Engineer: The target is a Bet v I/Major latex protein domain-containing protein from Linum.

Target sequence: MAQLAKLEAAVAMKNPNKLMDFLKNNIQALPQLFPQLYKSVEIVGGGRQLATGSIISLSYYLPGTPTLMRGSVEVESMDEARKSIALNVIGGDGLKMFKSFRVKCEIDDEQPQLVKWSLEYDKASPSTPPADPYLEFYINLTAAIDVL

Starting minibinder: MDFELEVRIRDDDGDDDDDDDYVEFRVRSREDAKKLLKEVNKEENPEAPRFRIARSVLRFLIELFQ

Modelled complex:
């Protein structure tokens, strides 16, 4: 099997806990914050908080087109002590383009203003579009939350 | 408003044996974002993921700071 590709960003922000609180408690607000990207975001089974094992069901727009995509994402781990969340794409239209796709967000323990995002993925074919828009979104979300 | 965002983007893959490839920028204002966008647009290899992402983020920040 081919090597996984990676994209990473480190973002220094005023209050990284504000981002982690948003992810844990408010991810269903993404369609209001980024309506051109997200049509809907829901936690399967209801509830308002993410935890390890939570499943997120979402509808989103493919970058550069009006094409609507559907996805399911599992919270693979959520570590309160290390202030990290790891996500795994488990279903939906994205798995036609990627054999695997994982996202991690963590606050650096030694530099507590530093948020690190990483994407690890395996493209389903050489013609799979770049993963760039996903990292762009995470950086833009981080900036938007820090402004508010 | 006191705003400061420092971003480092790394596309860590491929065939290069050197240090990790990255781009780094610091934005305090809309004018910083505009200036940085012009600098990134001068890159000879605009296809590298780190530069595509940087341009997109800088455009977003220009809109965010209005």
């Amino acid at each position: 099997m081919a090597q996984l590709a990676k994209l990473e960003a480190a973002v220094a922000m005023k209050n990284p806990n504000k981002l982690m609180d948003f992810l844990k408690n408010n991810i269903q607000a993404l369609p209001q914050l980024f309506p051109q990207l997200y049509k809907s975001v829901e936690i399967v089974g209801g509830g308002r908080q993410l935890a390890t094992g939570s499943i997120i069901s979402l509808s989103y727009y493919l970058p550069g087109t009006p094409t609507l995509m559907r996805g399911s994402v599992e919270v693979e781990s959520m570590d309160e002590a290390r202030k990290s969340i790891a996500l795994n794409v488990i279903g939906g239209d994205g798995l036609k383009m990627f054999k695997s796709f994982r996202v991690k967000c963590e606050i650096d323990d030694e530099q507590p203003q530093l948020v690190k995002w990483s994407l690890e993925y395996d493209k389903a074919s050489p013609s799979t579009p770049p993963a760039d828009p996903y990292l762009e979104f995470y950086i833009n979300l981080t900036a938007a939350i820090d402004v508010l | 408003m006191d705003f400061e965002l420092e971003v480092r983007i790394r596309d860590d893959d491929g065939d290069d044996d050197d240090d990790d490839d990255y781009v780094e920028f610091r934005v305090r204002s809309r004018e910083d974002a505009k200036k940085l966008l012009k600098e990134v647009n001068k890159e000879e290899n605009p296809e590298a993921p780190r530069f595509r992402i940087a341009r997109s983020v800088l455009r977003f920040l220009i809109e965010l700071f209005q």

Analyst: All structures and effects on binding here are computed predictions, presumably reasonable guesses, but not measurements.

Engineer: Does changing the binder's Glu6 to Thr cost us anything in binding?

Analyst: No cost; predicted binding holds. Either residue, on the binder's first strand, pairs with target Ala12 through backbone hydrogen bonding, which needs no particular side chain. The starting design remains the parent, the design we build on.

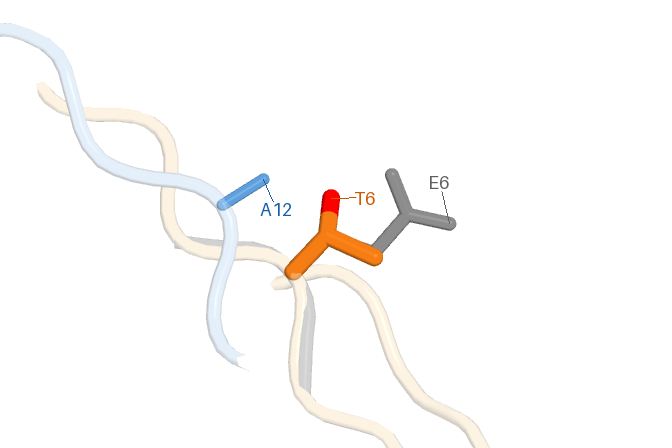
Binder Glu6 to Thr, with the old side chain gray, the new one orange and target Ala12 blue. Here and below, any dashes link polar atoms that lie close in one sampled model; the text counts only contacts that most of the models share.

Engineer: Does the Arg52 to Phe variant bind less or more avidly than the parent?

Analyst: Far less avidly, by prediction. Arg52, in the binder's second helix, forms a salt bridge with target Asp132. Phe rests against that aspartate but cannot complement its charge, which probably explains the drop. Binder Val57 gains contact with target Glu136, while binder Ile53 loses target Leu7.

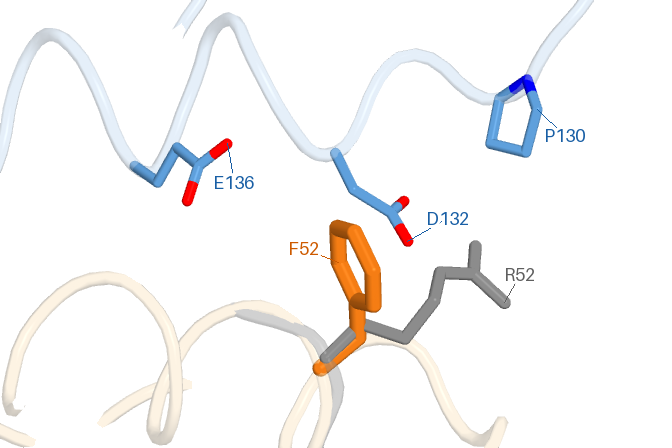
Binder Arg52 to Phe, with target Pro130, Asp132 and Glu136.

Engineer: Does Asp13 to Tyr leave binding intact?

Analyst: Yes, essentially untouched in the model. This binder loop residue grazes target Ala5 as Asp and finds no lasting partner as Tyr. Binder Asp12 gains a hydrogen bond to the backbone of target Lys6, and binder Leu64 loses target Val147. The parent stays.

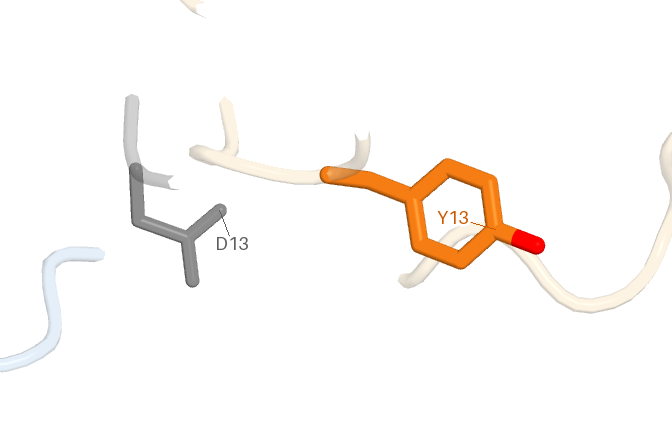
Binder Asp13 to Tyr, with the old binder overlaid on the new pose.

Engineer: Is there a binding cost to Leu5 to Met?

Analyst: No, it gains predicted binding and becomes the parent. On the binder's first strand, both residues nestle against target Val11 and Ala143. The partners are unchanged, so they don't explain the gain, though the longer, more flexible Met may fit better between the target's strand and helix.

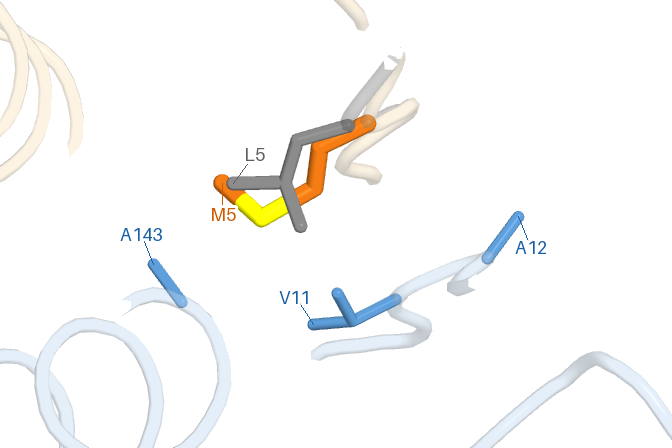
Binder Leu5 to Met, with target Val11, Ala12 and Ala143.

Engineer: Is Ile53 to Leu less or more avid than this Met5 parent?

Analyst: Much less avid, as computed. In the binder's second helix, Ile53 touches target Leu7, Asp132, Leu135 and Glu136; Leu no longer reaches Leu7. Binder Ser56 also loses its hydrogen bond to target Glu136, and binder Leu64 its contact with target Ala143. Ile and Leu are similarly hydrophobic, so the placement of the branch probably matters to how the helix sits.

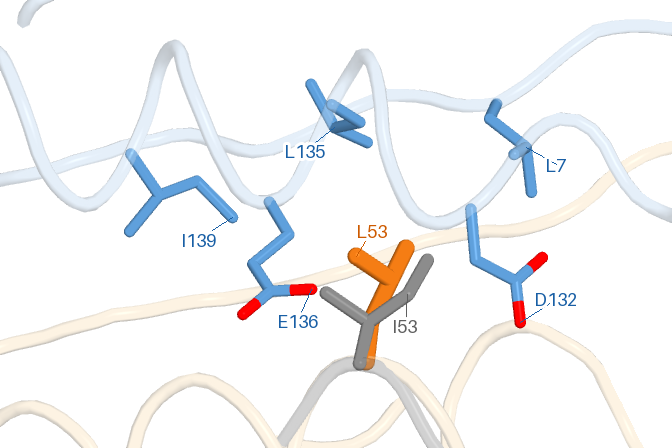
Binder Ile53 to Leu, with target Leu7, Asp132, Leu135, Glu136 and Ile139.

Engineer: Is binding preserved with Asp13 to Glu?

Analyst: Yes, predicted binding is about the same, and the parent stays. In the binder loop, Asp brushes target Ala5 and Lys6, and Glu only Ala5. The longer acid finds no firm partner.

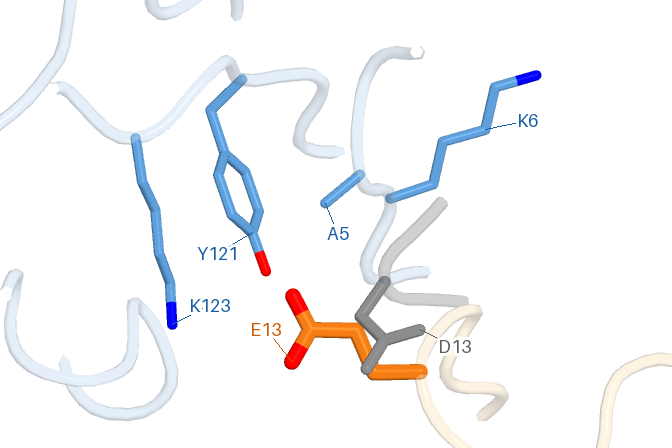
Binder Asp13 to Glu, with target Ala5, Lys6, Tyr121 and Lys123.

Engineer: Do we give up any binding with Glu6 to Gln?

Analyst: No, binding is expected to hold. The binder strand keeps its backbone pairing with target Ala12, suggesting that the negative charge is dispensable. The substitution is not carried forward.

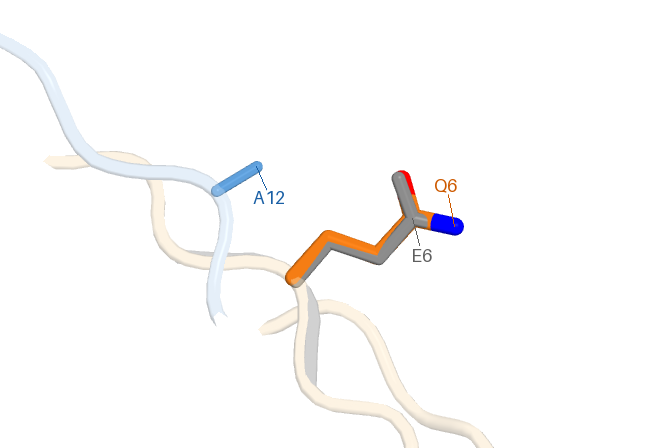
Binder Glu6 to Gln, with target Ala12.

Engineer: With Met5 to Ala and Ile9 to Met together, is binding weaker or stronger?

Analyst: Far weaker, the model predicts. Both lie on the binder's first strand. Ala gives up target Val11 and Ala143 and only skims Ala12, while the new Met9 trades target Ile139 for Leu7 and Leu135. Binder Phe3 shifts from target Val147 to Val11 and Ala143, as though filling a vacancy. Binder Glu6 loses its pairing with target Ala12, and binder Val7 loses target Val11. The strand seems disturbed, but neither substitution can be blamed alone.

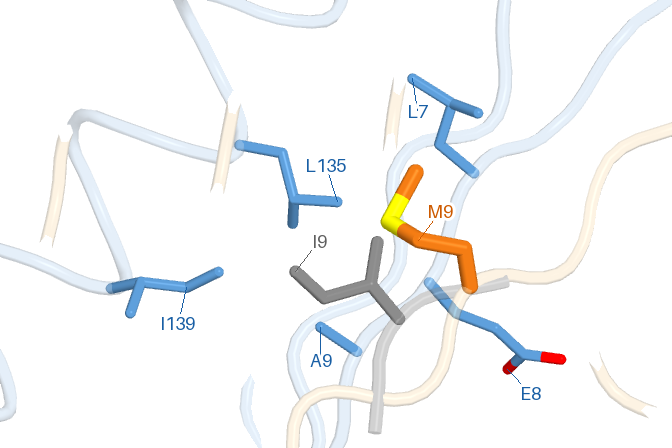
Binder Ile9 to Met, with target Leu7, Glu8, Ala9, Leu135 and Ile139.

Engineer: Does Asp12 to His leave binding intact?

Analyst: Yes, modelled binding is essentially untouched. This binder strand position pairs with target Lys6 through the backbone, which His can do as well as Asp. The parent keeps Asp.

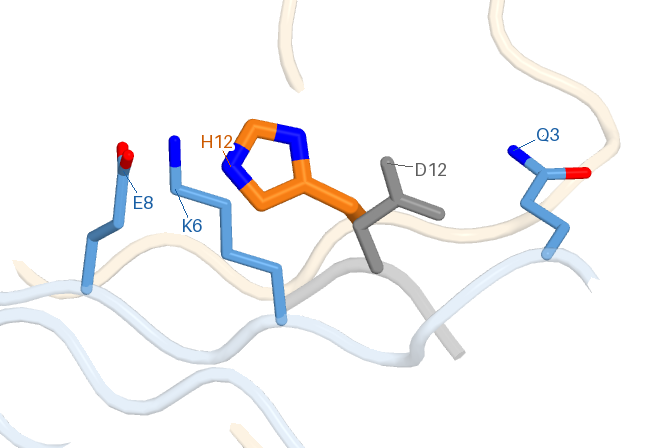
Binder Asp12 to His, with target Gln3, Lys6 and Glu8.

Engineer: Does Phe60 to Leu cost us anything?

Analyst: Yes, a great deal of predicted binding is lost. Phe60, in the binder's second helix, lies against target Phe34 and Asn140, whereas Leu keeps only Asn140. Binder Ile53 also loses target Leu7, and binder Leu64 loses target Ala143. The large aromatic ring probably provides the reach to target Phe34 and helps seat the helix.

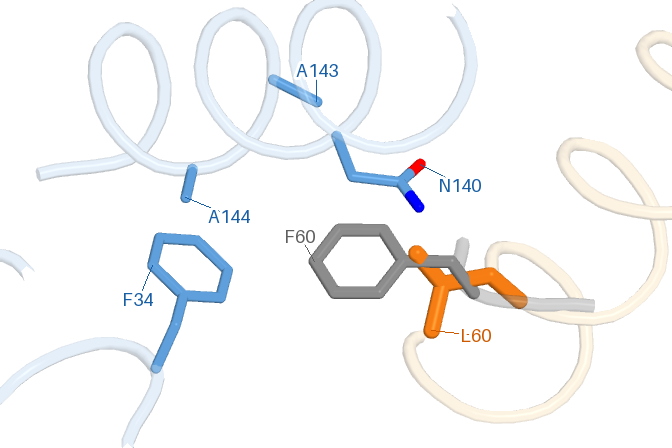
Binder Phe60 to Leu, with target Phe34, Asn140, Ala143 and Ala144.

Engineer: Does the Met1 to Leu variant bind less or more avidly?

Analyst: About equally, by prediction, so the parent stays. Met at the binder's tip leans on target Val147, while Leu has no settled contact. That terminal interaction apparently contributes little.

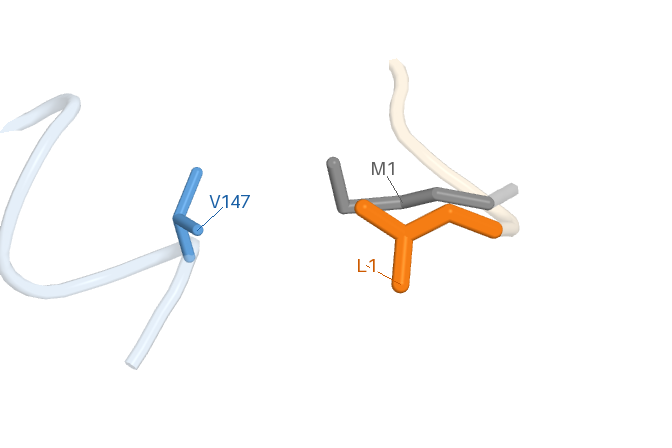
Binder Met1 to Leu, with target Val147.

Engineer: Is binding preserved with Ile9 to Leu plus Phe60 to Met?

Analyst: No, predicted binding is severely impaired. In the parent, strand residue Ile9 meets target Ile139, and helix residue Phe60 meets target Phe34 and Asn140. The variant cannot be placed reliably on the target, so its contacts are unknown. Losing the ring may hurt again, but the two effects cannot be separated.

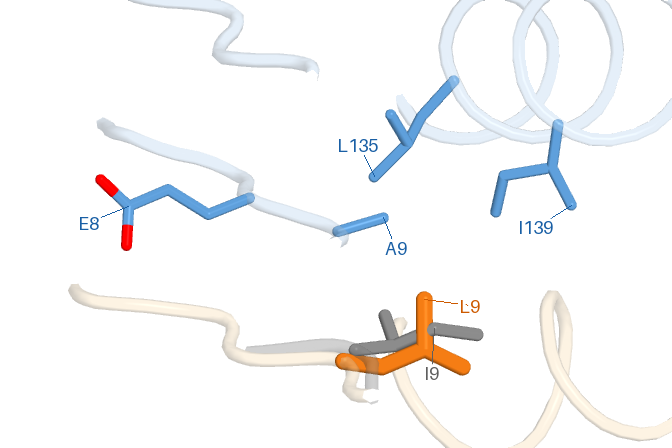
Binder Ile9 to Leu, with target Glu8, Ala9, Leu135 and Ile139.

Engineer: Is there a cost to combining Glu4 to Asp with Glu6 to Thr?

Analyst: No, the pair gains predicted binding, and both join Met5 in the new parent. In the binder's opening loop, Glu4 lightly touches target Ala12, and Asp also brushes target Met13. Binder Thr6 keeps the backbone pairing with target Ala12. Thr generally suits strands, but it was neutral alone in the starting design, and Asp4 has no variant of its own. Neither gets sole credit, and these faint contacts don't explain the gain.

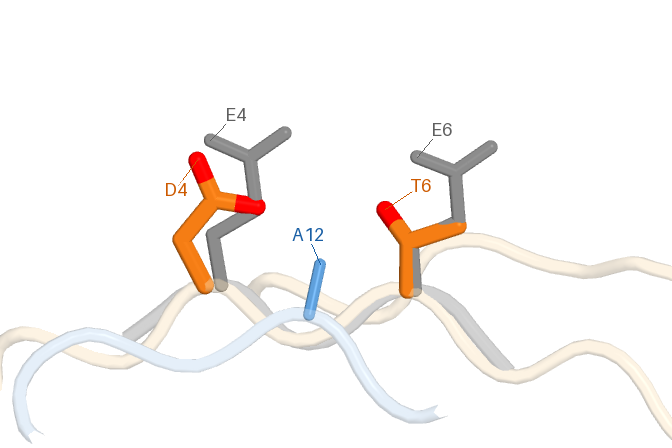
Binder Glu4 to Asp and Glu6 to Thr, with target Ala12.

Engineer: Is Pro49 to Phe with Phe60 to Asn less or more avid than that parent?

Analyst: Far less avid in the prediction. Both are in the binder's second helix. Where Pro only skims target Leu7 and Asp132, Phe presses against both and Leu135, but binder Ile53 loses target Leu7 and Leu135. Binder Asn60 hydrogen bonds to target Asn140 yet gives up target Phe34. Crowding at one site, the missing ring at the other, or both could be responsible.

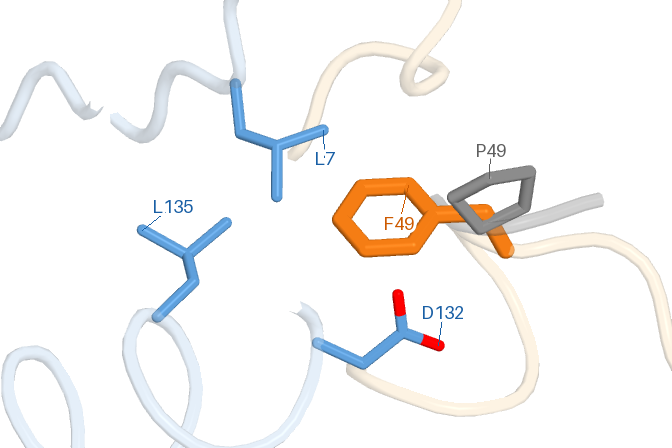
Binder Pro49 to Phe, with target Leu7, Asp132 and Leu135.

Engineer: Do Arg8 to Lys and Asp13 to Asn leave binding intact?

Analyst: Yes, computed binding hardly moves, and neither is kept. On the binder strand, Lys preserves the positive charge and the backbone pairing with target Ala10. In the loop, Asn loses only a glancing contact with target Leu4.

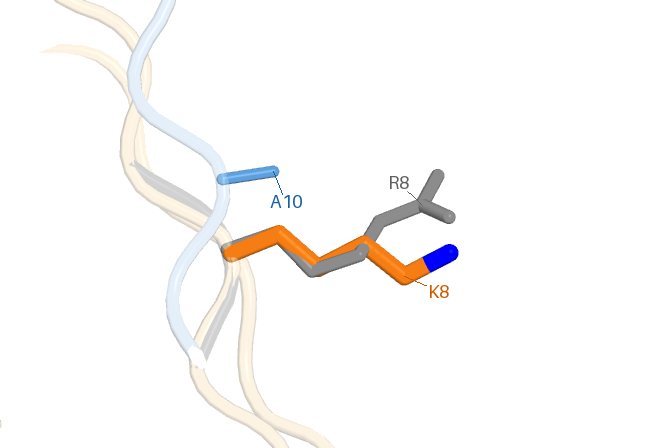
Binder Arg8 to Lys, with target Ala10.

Engineer: Do we give up any binding with Leu64 to Tyr?

Analyst: Yes, predicted binding falls. Near the end of the binder's second helix, Leu sits against target Ala143 and Val147, while Tyr meets Ala144 and Val147. The bulkier ring with its polar hydroxyl probably fits this small hydrophobic patch less well.

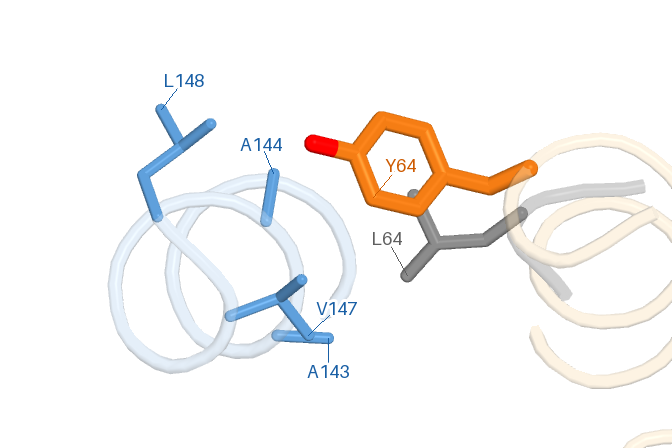
Binder Leu64 to Tyr, with target Ala143, Ala144, Val147 and Leu148.

Engineer: With Asp12 to His and Phe51 to Tyr, is binding weaker or stronger?

Analyst: About equal, as modelled, so the parent stays. Binder His12 retains the strand's backbone pairing with target Lys6, adds packing against target Lys6 and Glu8, and hydrogen bonds to Glu8. Binder position 51, in the second helix, has no persistent target contact either way. Extra contacts need not improve a design.

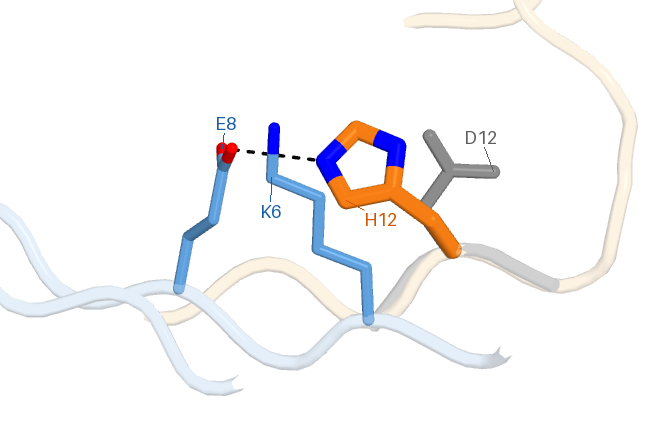
Binder Asp12 to His, with target Lys6 and Glu8.

Engineer: Does Asp13 to Asn alone leave binding intact?

Analyst: Yes, expected binding is essentially untouched, and the parent stays. The binder loop loses its faint contact with target Leu4, which seems as unimportant as when Lys8 accompanied this substitution in the binder.

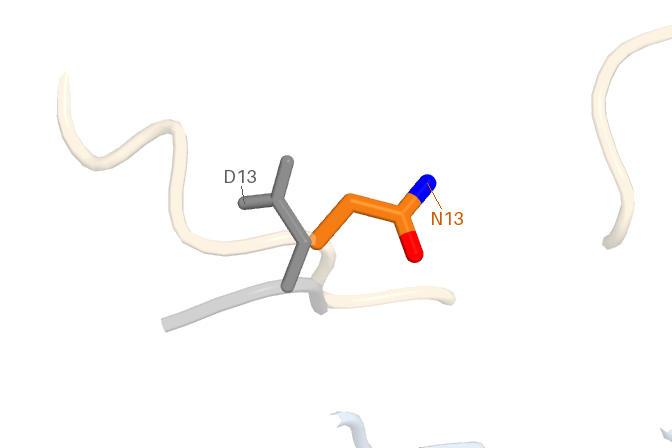
Binder Asp13 to Asn in close-up.

Engineer: Which design comes out best overall?

Analyst: The one carrying Leu5 to Met, Glu4 to Asp and Glu6 to Thr. It is predicted to bind better than the start, with a confidently modelled interface.

Final sequence: MDFDMTVRIRDDDGDDDDDDDYVEFRVRSREDAKKLLKEVNKEENPEAPRFRIARSVLRFLIELFQ

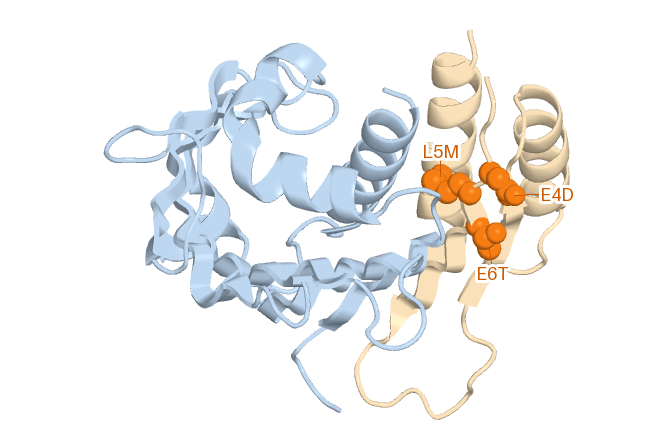
The final complex, with the target pale blue, the binder pale orange and the changed side chains Asp4, Met5 and Thr6 as orange spheres.

Engineer: What does this target want from a binder?

Analyst: The predictions favor a strand paired with the target's strand, beside a closely fitted helix. Binder positions 6, 8, 10 and 12 bond through the backbone to target Ala12, Ala10, Glu8 and Lys6. The substitutions tried at binder positions 6, 8 and 12 are tolerated, as are those at 1 and 13. The intervening strand residues supply hydrophobic packing: Met, preferred over Leu at 5, against target Val11 and Ala143, Val at 7 against target Val11 and Ile139, and Ile at 9 against target Ile139.

On the binder helix, the predictions favor a positive Arg at 52 for target Asp132, a beta-branched Ile at 53 reaching target Leu7 and Leu135, an aromatic Phe at 60 against target Phe34, and an aliphatic Leu at 64 for target Ala143 and Val147. Binder Ser56 adds a hydrogen bond to target Glu136, though no variant tests it directly.

The predictions argue against Phe at binder position 52, Leu at 53 and Tyr at 64. Every variant lacking the ring at 60 fares far worse, as does the one pairing Ala at 5 with Met at 9.